Editing a minibinder against thioredoxin

The target is thioredoxin, with the sequence: MADSVKEFTDANWKSEVLDSTTPVIVDFWAPWCGPCRMLAPTIEKLAAEFGDKVKVGKLNTDENTDTPGGLRISAIPTVLVFHGGKEVDRLVGVNPLNKFKDALEKLGVEA

The starting binder has the sequence: GKSLEELQERYVKVMEKNGVEYQRYFFPFKMAVKRKKGIEEVIKKLEEALKEMKDEEARELFEAMIEFLRAQ

The predicted pose of the binder on its target:
């Protein structure tokens, strides 16, 4: 359960996200953010449905500020999609599961 | 610090009462504090929000956030 949603940090960003061989979904969040908690079940379901086809994780912006600063994250929750070391999609706010699935379908990834 | 934690608790309460319209301000505020960057831009955003804000508790919070930023 927790194993399917990874923890991304400033320290592991390069190896876990930029160097990933699969597309990566990153949920930028913080503990005080109510809407972030509302989105969490959707992110967990996304991870469960796609398995090894997509790396899904989250980054706590209270504890990691360099990565969201460099990516110009201006609101949370924000979900980024990475492929081949580059940001290919950005979904701001609370979005339903199908929005994330649509983003992955653009990359040729299906559950 | 301690006062940042207090402001965060107040923010959560304001959000629970007033909905999503305020959520877009606390993240930039916290990032500006933690990164020591973009402070004047966030102050400006908070001052603009105050012009239209009616809820007294939210107004007091935003004023406290501005004072906190100015002390940085």
């Amino acid at each position: 359960m927790a194993d399917s949603v990874k923890e991304f940090t400033d320290a592991n960003w390069k190896s876990e996200v930029l160097d990933s061989t699969t597309p990566v979904i990153v949920d930028f969040w913080a503990p005080w953010c109510g809407p972030c908690r509302m989105l969490a079940p959707t992110i967990e379901k996304l991870a469960a449905e796609f398995g090894d086809k997509v790396k899904v994780g989250k980054l706590n912006t209270d504890e990691n500020t360099d990565t969201p600063g460099g990516l110009r994250i201006s609101a949370i929750p924000t979900v980024l999609v990475f492929h081949g070391g580059k940001e290919v999609d950005r979904l701001v706010g609370v979005n339903p599961l199908n929005k994330f699935k649509d983003a992955l379908e653009k990359l040729g990834v299906e559950a | 610090g301690k006062s940042l934690e207090e402001l965060q608790e107040r923010y959560v309460k304001v959000m629970e009462k007033n909905g999503v319209e305020y959520q877009r301000y606390f993240f930039p505020f916290k990032m500006a504090v933690k990164r020591k960057k973009g402070i004047e831009e966030v102050i400006k955003k908070l001052e603009e929000a105050l012009k239209e804000m009616k809820d007294e508790e939210a107004r007091e919070l935003f004023e406290a956030m501005i004072e906190f930023l100015r002390a940085q």

All structures and outcomes here are computed predictions, and none has been confirmed by experiment.

The first step makes the binder edits P28L and R35K, both in helix 2. Predicted affinity for the target after these edits is reduced. L28 rests against the target's S74, which proline only grazes. K35 keeps contact with the target's T65 and gains a salt bridge to D66, but gives up arginine's hydrogen bond to the T65 backbone and its contact with G69. The new charge pair may be a poor exchange for these. The starting binder remains the parent sequence, the best design so far and the basis of the next step.

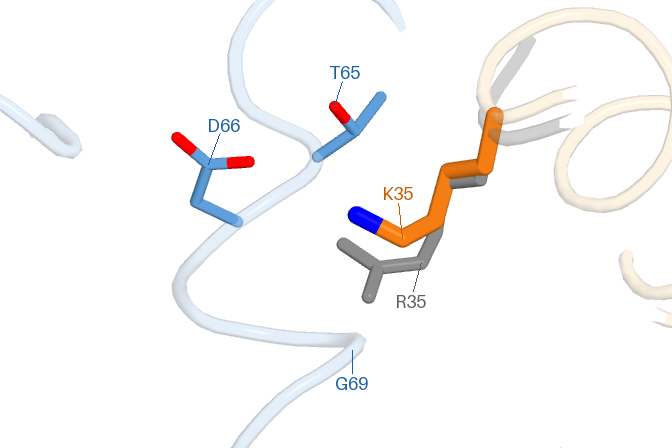
R35K beside T65, D66 and G69, with the old side chain in gray, the new one in orange and the target's residues in blue. Dashes in these pictures mark polar contacts in a single prediction; some don't hold up in repeat predictions, and the text doesn't count them.

The next edits under evaluation are F26M, K30R and M31I in helix 2, and the result is predicted to bind far more loosely than the parent sequence. In the parent, F26 and K30 lie against the target's W32, K30 pairs with its D62, and M31 covers its T65 and P68. The variant cannot be placed reliably on the target, so its contacts are unknown. Preserving charge and hydrophobic character is apparently not enough.

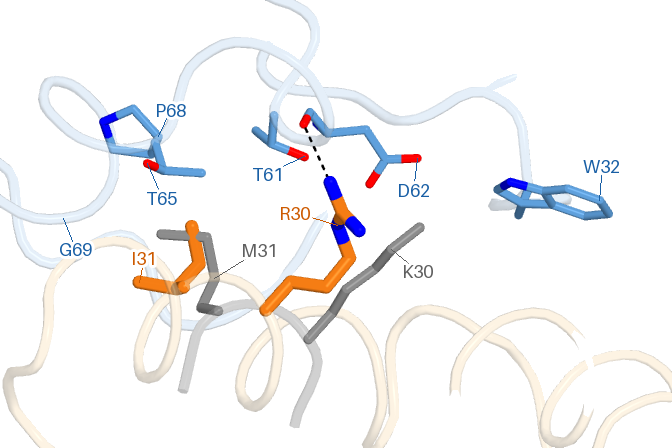
M31I and K30R near the target's W32, D62, T65 and P68.

With K30Y and R35K, modelled affinity is greatly diminished relative to the parent sequence. No dependable bound arrangement emerges. Tyrosine lacks the charge that K30 offers the target's D62, and lysine lacks the broad guanidinium group of R35, which lies by the target's T65 and G69. Both losses may contribute.

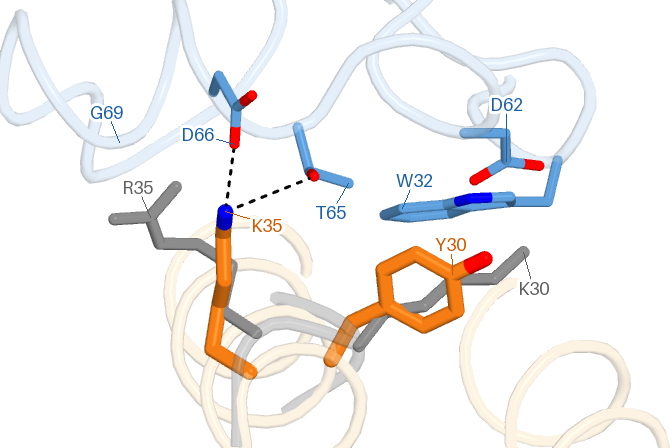
R35K and K30Y with the target's W32, D62, T65 and G69.

The variant carrying F26W and M31H seemingly has much lower computed affinity than the parent sequence, and its binding mode is unresolved. Tryptophan enlarges the ring that meets the target's W32, while histidine puts a rigid, polar ring where flexible methionine covers the target's T65 and P68. Either change could spoil a close fit.

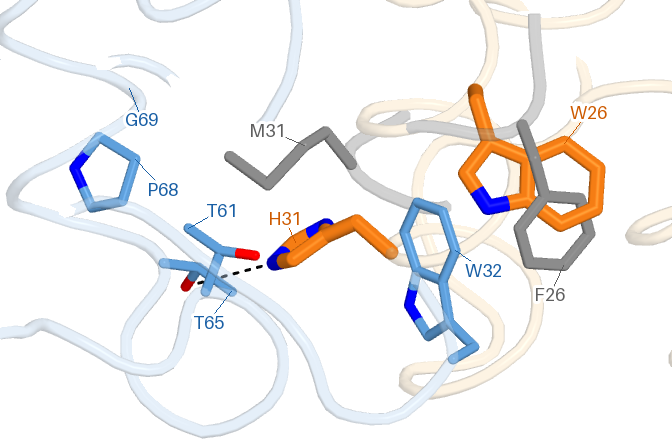
M31H and F26W by the target's W32, T65 and P68.

After V12Y, Q23S and R35K, the modelled interface is plausibly far less stable. In the parent sequence, V12 in helix 1 only brushes the target's W32, as Q23 in helix 2 does its P35. The variant's position is uncertain. Tyrosine could be too bulky beside the tryptophan, but its effect cannot be separated from those of the other edits.

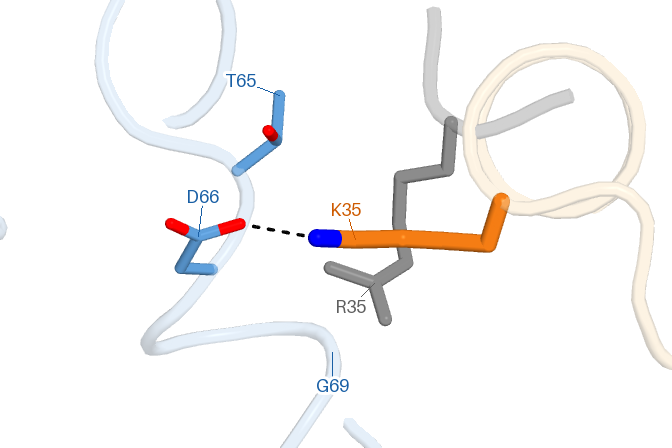
R35K alongside the target's T65, D66 and G69.

Predicted affinity after Y11K, F27H and R35H is sharply reduced. In the parent sequence, Y11 in helix 1 leans on the target's W32, while F27 in helix 2 nestles among the target's loop residues W32, T61, I73, S74, A75 and I76. The variant has no well-defined placement. Polar replacements probably suit this largely nonpolar patch poorly, and histidine also lacks the reach of R35.

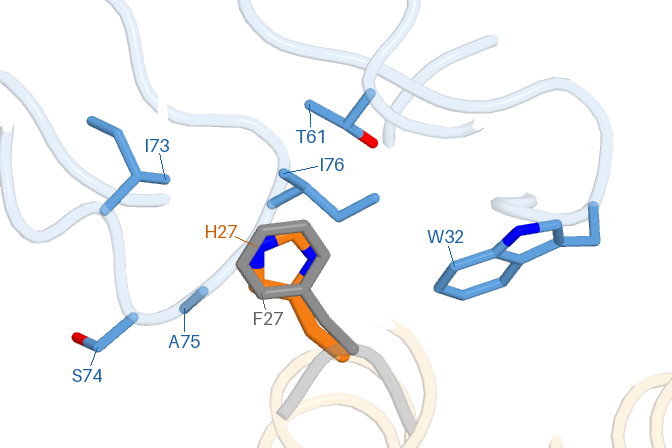
F27H among the target's W32, T61 and I73 to I76, with the variant superimposed on the earlier design.

This step evaluates V12F, F27L and K34V, and the resulting binder is expected to be far looser than the parent sequence. Leucine keeps position 27 hydrophobic but offers no flat ring to the target's loops. Valine has no side-chain donor to replace the hydrogen bond that K34, in helix 2, makes to the backbone of the target's D62, and F12 adds bulk near the target's W32. Without a trustworthy structure for the variant, any of these could be responsible.

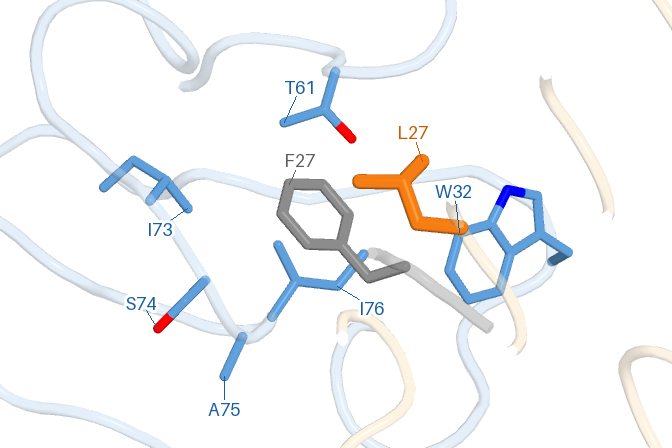
F27L surrounded by the target's W32, T61 and I73 to I76.

With Q23T and P28L, predicted affinity is greatly improved over the parent sequence. Where Q23 only skims the target's P35, T23 fits against its W32, C33 and I76. L28 settles on the target's S74, and the binder's unedited R24 gains contact with the target's A75. A short, branched threonine may complement this nonpolar surface better than a long amide, and removing proline may regularize helix 2. P28L also appears in the first step's loss, so its own share is unclear. Both edits enter the parent sequence.

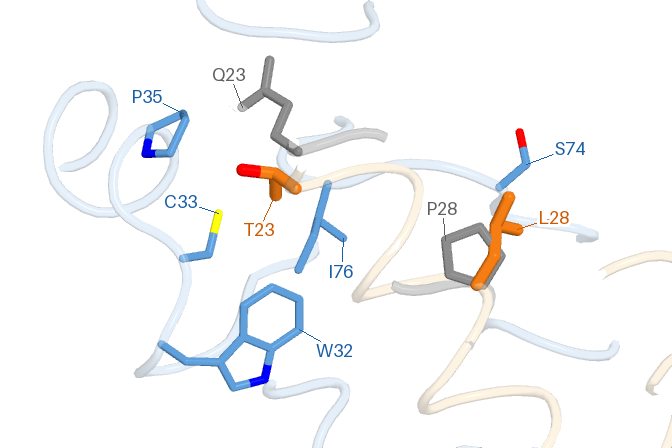
Q23T and P28L with the target's W32, C33, P35, S74 and I76.

The variant with Q8Y, E21W and F27M appears to have much lower computed affinity than the new parent sequence. Before the edits, Q8 in helix 1 touches the target's W32 and the loop residue E21 touches its P35. Afterwards, no reliable complex is found. The two large rings may crowd these sites, and flexible methionine may fill the space around position 27 less well than phenylalanine.

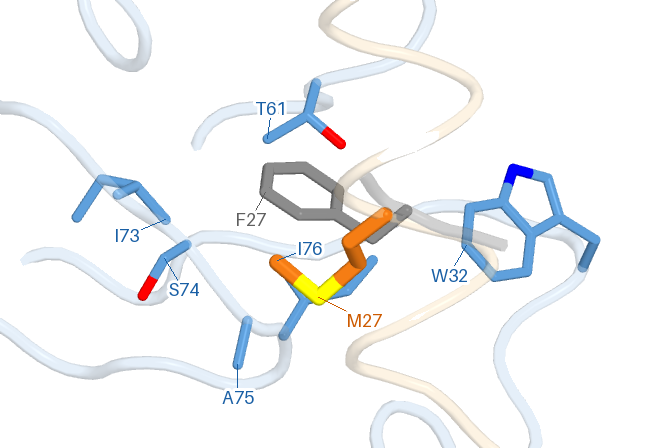
F27M among the target's W32, T61 and I73 to I76, with the variant overlaid on the earlier design.

Following K30N and R35Y, the predicted interface is plausibly much less stable, and the variant's contacts cannot be established. Asparagine is shorter than lysine and neutral, so it cannot form the salt bridge to the target's D62. Tyrosine substitutes a stiff ring for the arginine that lies along the target's T65 and G69. Long, positively charged side chains seem better matched to this region.

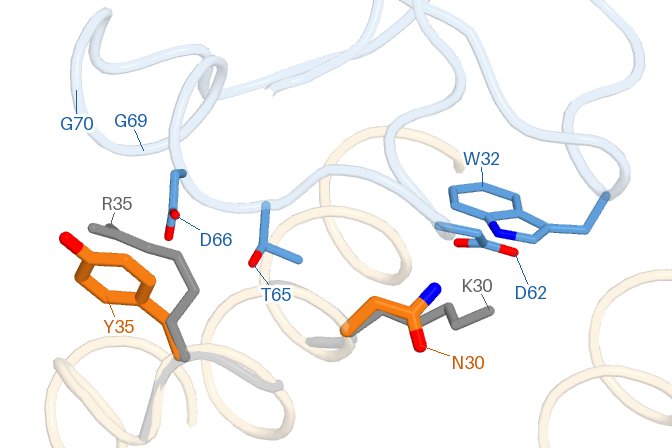
R35Y and K30N near the target's W32, D62, T65 and G69.

Modelled affinity after Q8L and M31N is strongly reduced, with no credible placement of the binder. Leucine makes a neighbour of the target's W32 more hydrophobic, while asparagine shortens the side chain over its T65 and P68 and makes it polar. Loss of nonpolar cover on the proline ring is a reasonable explanation, though Q8L may also contribute.

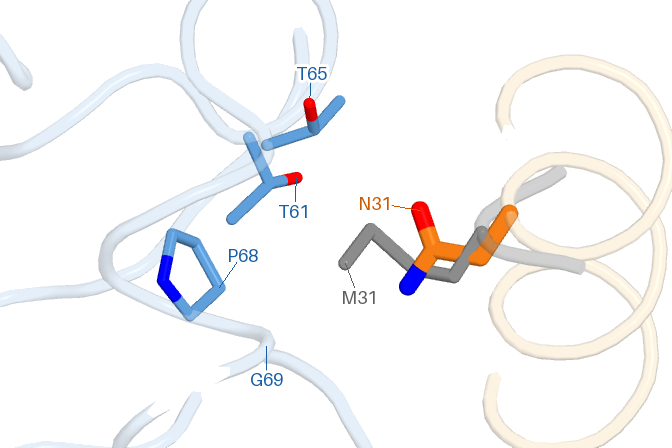
M31N beside the target's T61, T65, P68 and G69.

Next under evaluation are Y11E and M31Q, which give a far looser predicted binder than the parent sequence. Y11 rests on the target's W32, whereas E11 makes no consistent contact with the target. Q31 only grazes the target's T61, T65 and P68, in place of methionine's firmer contact with the latter two. Elsewhere, the binder's Q8 leaves the target's W32, and K30 loses its salt bridge to the target's D62 while K34 gains one. The two polar replacements appear to loosen the packing beyond their own positions.

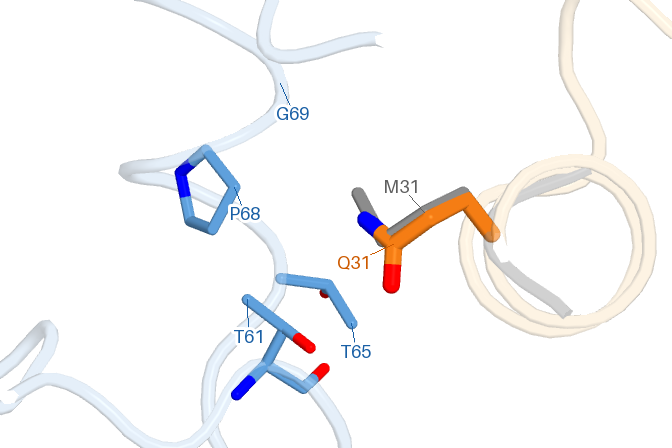
M31Q with the target's T61, T65, P68 and G69.

With F27A and L28F, computed affinity is greatly diminished, and the bound arrangement is uncertain. Alanine removes the ring that sits between the target's W32 and its I73 to I76 loop, and phenylalanine replaces the leucine on its S74. Adjacent helical side chains point about 100 degrees apart, so a ring at position 28 is unlikely to fill the space vacated at 27.

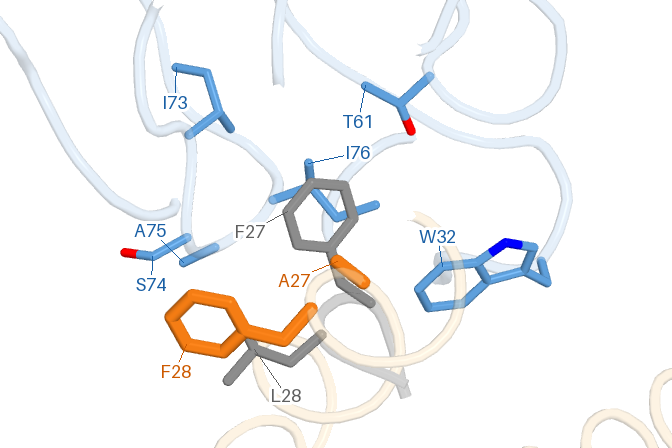
F27A and L28F by the target's W32, T61 and I73 to I76.

The variant bearing Y11E, F26Y and K30E seemingly has far lower predicted affinity than the parent sequence. All three original side chains lie against the target's W32, and the variant cannot be positioned with confidence. Glutamate at 30 would face a like charge in the target's D62, while the other edits make the tryptophan's surroundings more polar. Each is a possible cost.

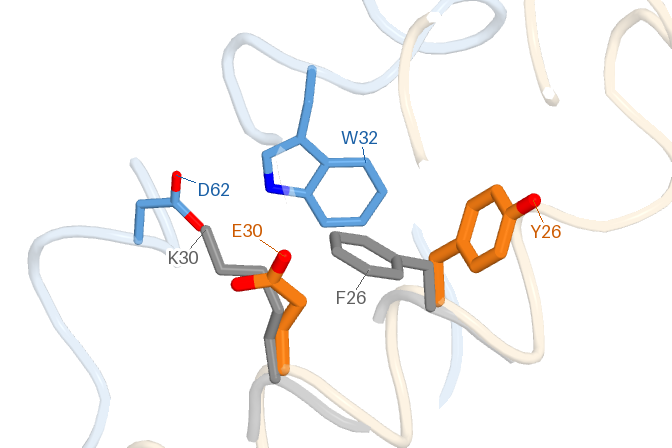
K30E and F26Y near the target's W32 and D62, with the variant superimposed on the earlier design.

After K30I and M31Y, the computed interface is plausibly far less stable. I30 only skims the target's W32 and D62, so lysine's close packing and salt bridge are gone. Y31 keeps contact with the target's T65 and P68, reaches G69, and hydrogen bonds to the backbones of T65 and G69. The binder's M15 also gains contact with the target's P35, while R35 loses its contact with the target's G69. The new interactions may simply be worth less than those given up.

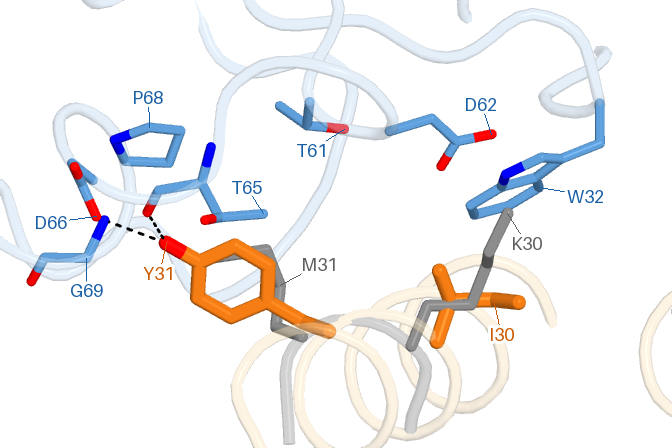
M31Y and K30I with the target's W32, D62, T65, P68 and G69.

Predicted affinity after V12I and M15E, both in helix 1, is improved. Isoleucine is one carbon larger than valine and rests on the target's W32, which V12 only brushes. M15 has no consistent target contact in the parent, but E15 hydrogen bonds to the backbone of the target's G34. Backbone amides at the start of a helix often lack partners, which could make this a good site for a carboxylate. Either edit or both may account for the gain, and both join the parent sequence.

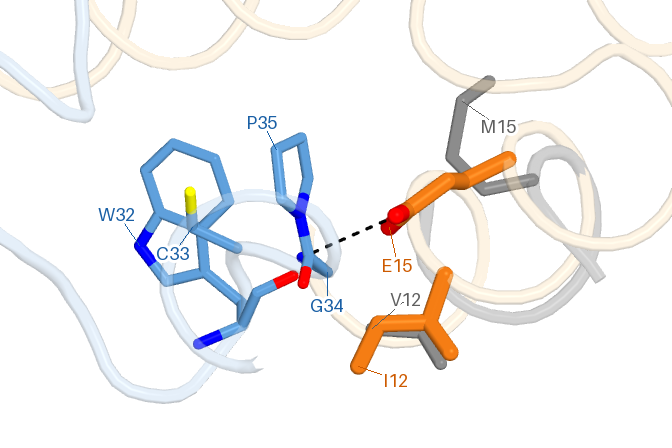
M15E and V12I beside the target's W32, C33, G34 and P35.

This step evaluates R10M, V20S and M53I, and the result is a tighter predicted binder than the parent sequence. In a binder loop, S20 lies on the target's P35 just as V20 does. Position 10 in helix 1 and position 53 in a loop have no persistent contact with the target before or after. The contacts do not explain the improvement. All three edits are carried forward.

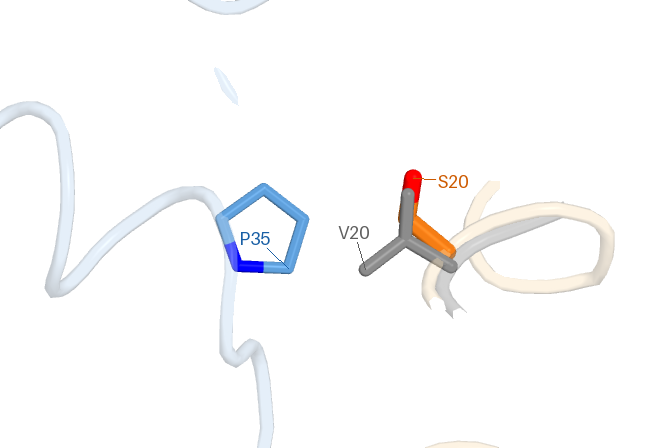
V20S next to the target's P35.

With S20T and K34E, modelled affinity is diminished relative to the parent sequence. T20 retains the contact with the target's P35. E34 still touches the target's T65 but loses lysine's contact with D62, including the hydrogen bond to its backbone. That loss, with a negative charge now near the aspartate, is the likelier cause, although the edits are not tested separately.

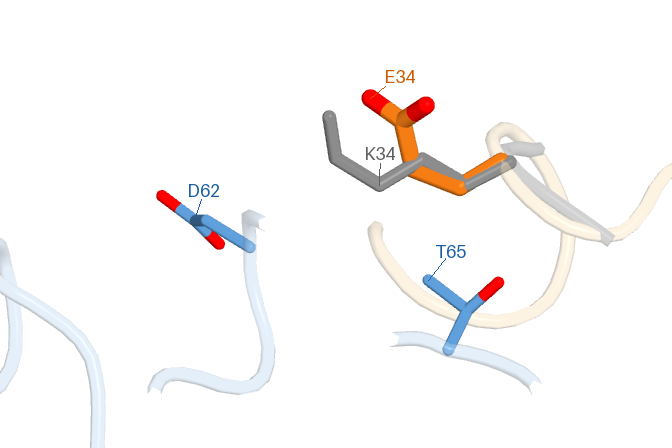
K34E beside the target's D62 and T65.

The variant with L28V and K30E appears to have much lower computed affinity than the parent sequence, and it sits differently on the target. V28 does not maintain leucine's contact with the target's S74. E30 still lies on the target's W32, now also touching C33 and hydrogen bonding to the G34 backbone, but the salt bridge to D62 is absent. Repulsion from that aspartate may help drive the rearrangement.

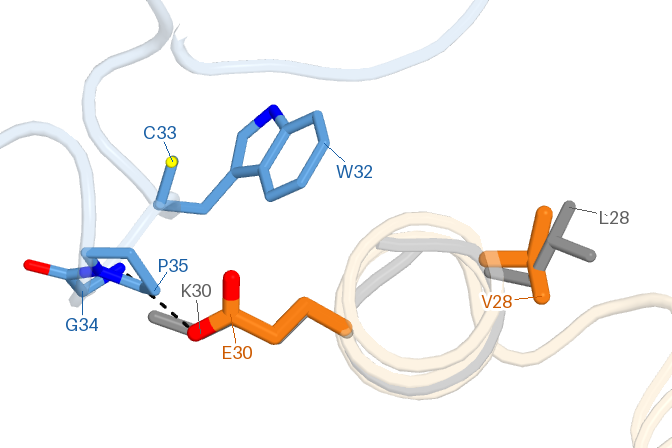
K30E and L28V with the target's W32, C33, G34 and P35, with the earlier binder superimposed on the variant.

The best design overall carries R10M, V12I, M15E, V20S, Q23T, P28L and M53I. It is predicted to bind far more tightly than the starting binder, and its interface is modelled with confidence. Its sequence is: GKSLEELQEMYIKVEEKNGSEYTRYFFLFKMAVKRKKGIEEVIKKLEEALKEIKDEEARELFEAMIEFLRAQ

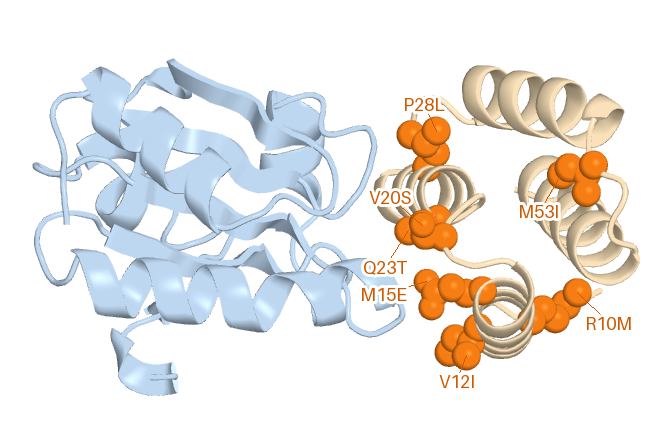
The whole final complex, with the target in pale blue, the binder in pale orange and the side chains that differ from the start as orange spheres.

The predictions favor a binder that surrounds thioredoxin's W32, here with Q8, Y11 and I12 from helix 1 and F26, F27 and K30 from helix 2. Phenylalanine at 27 also reaches the target's T61 and its I73 to I76 loop, with the binder's R24 and L28 alongside. Toward the target's D62 to G69 stretch, the favored side chains are lysines at 30 and 34, a flexible, nonpolar methionine at 31 and an arginine at 35. Glutamate at 15 supplies a hydrogen bond to the target's G34 backbone, and a small residue at 20 lies on its P35. Threonine at 23 and leucine at 28 arrive together in the largest gain, although T23 is not among the final model's steady contacts.

The predictions disfavor variants that replace F27, K30 or M31, even conservatively, as well as those that exchange Y11 for a charged residue, give up R35, or put glutamate near the target's D62. Because every step combines edits, these preferences are inferences from recurring patterns and do not establish the effect of any single residue.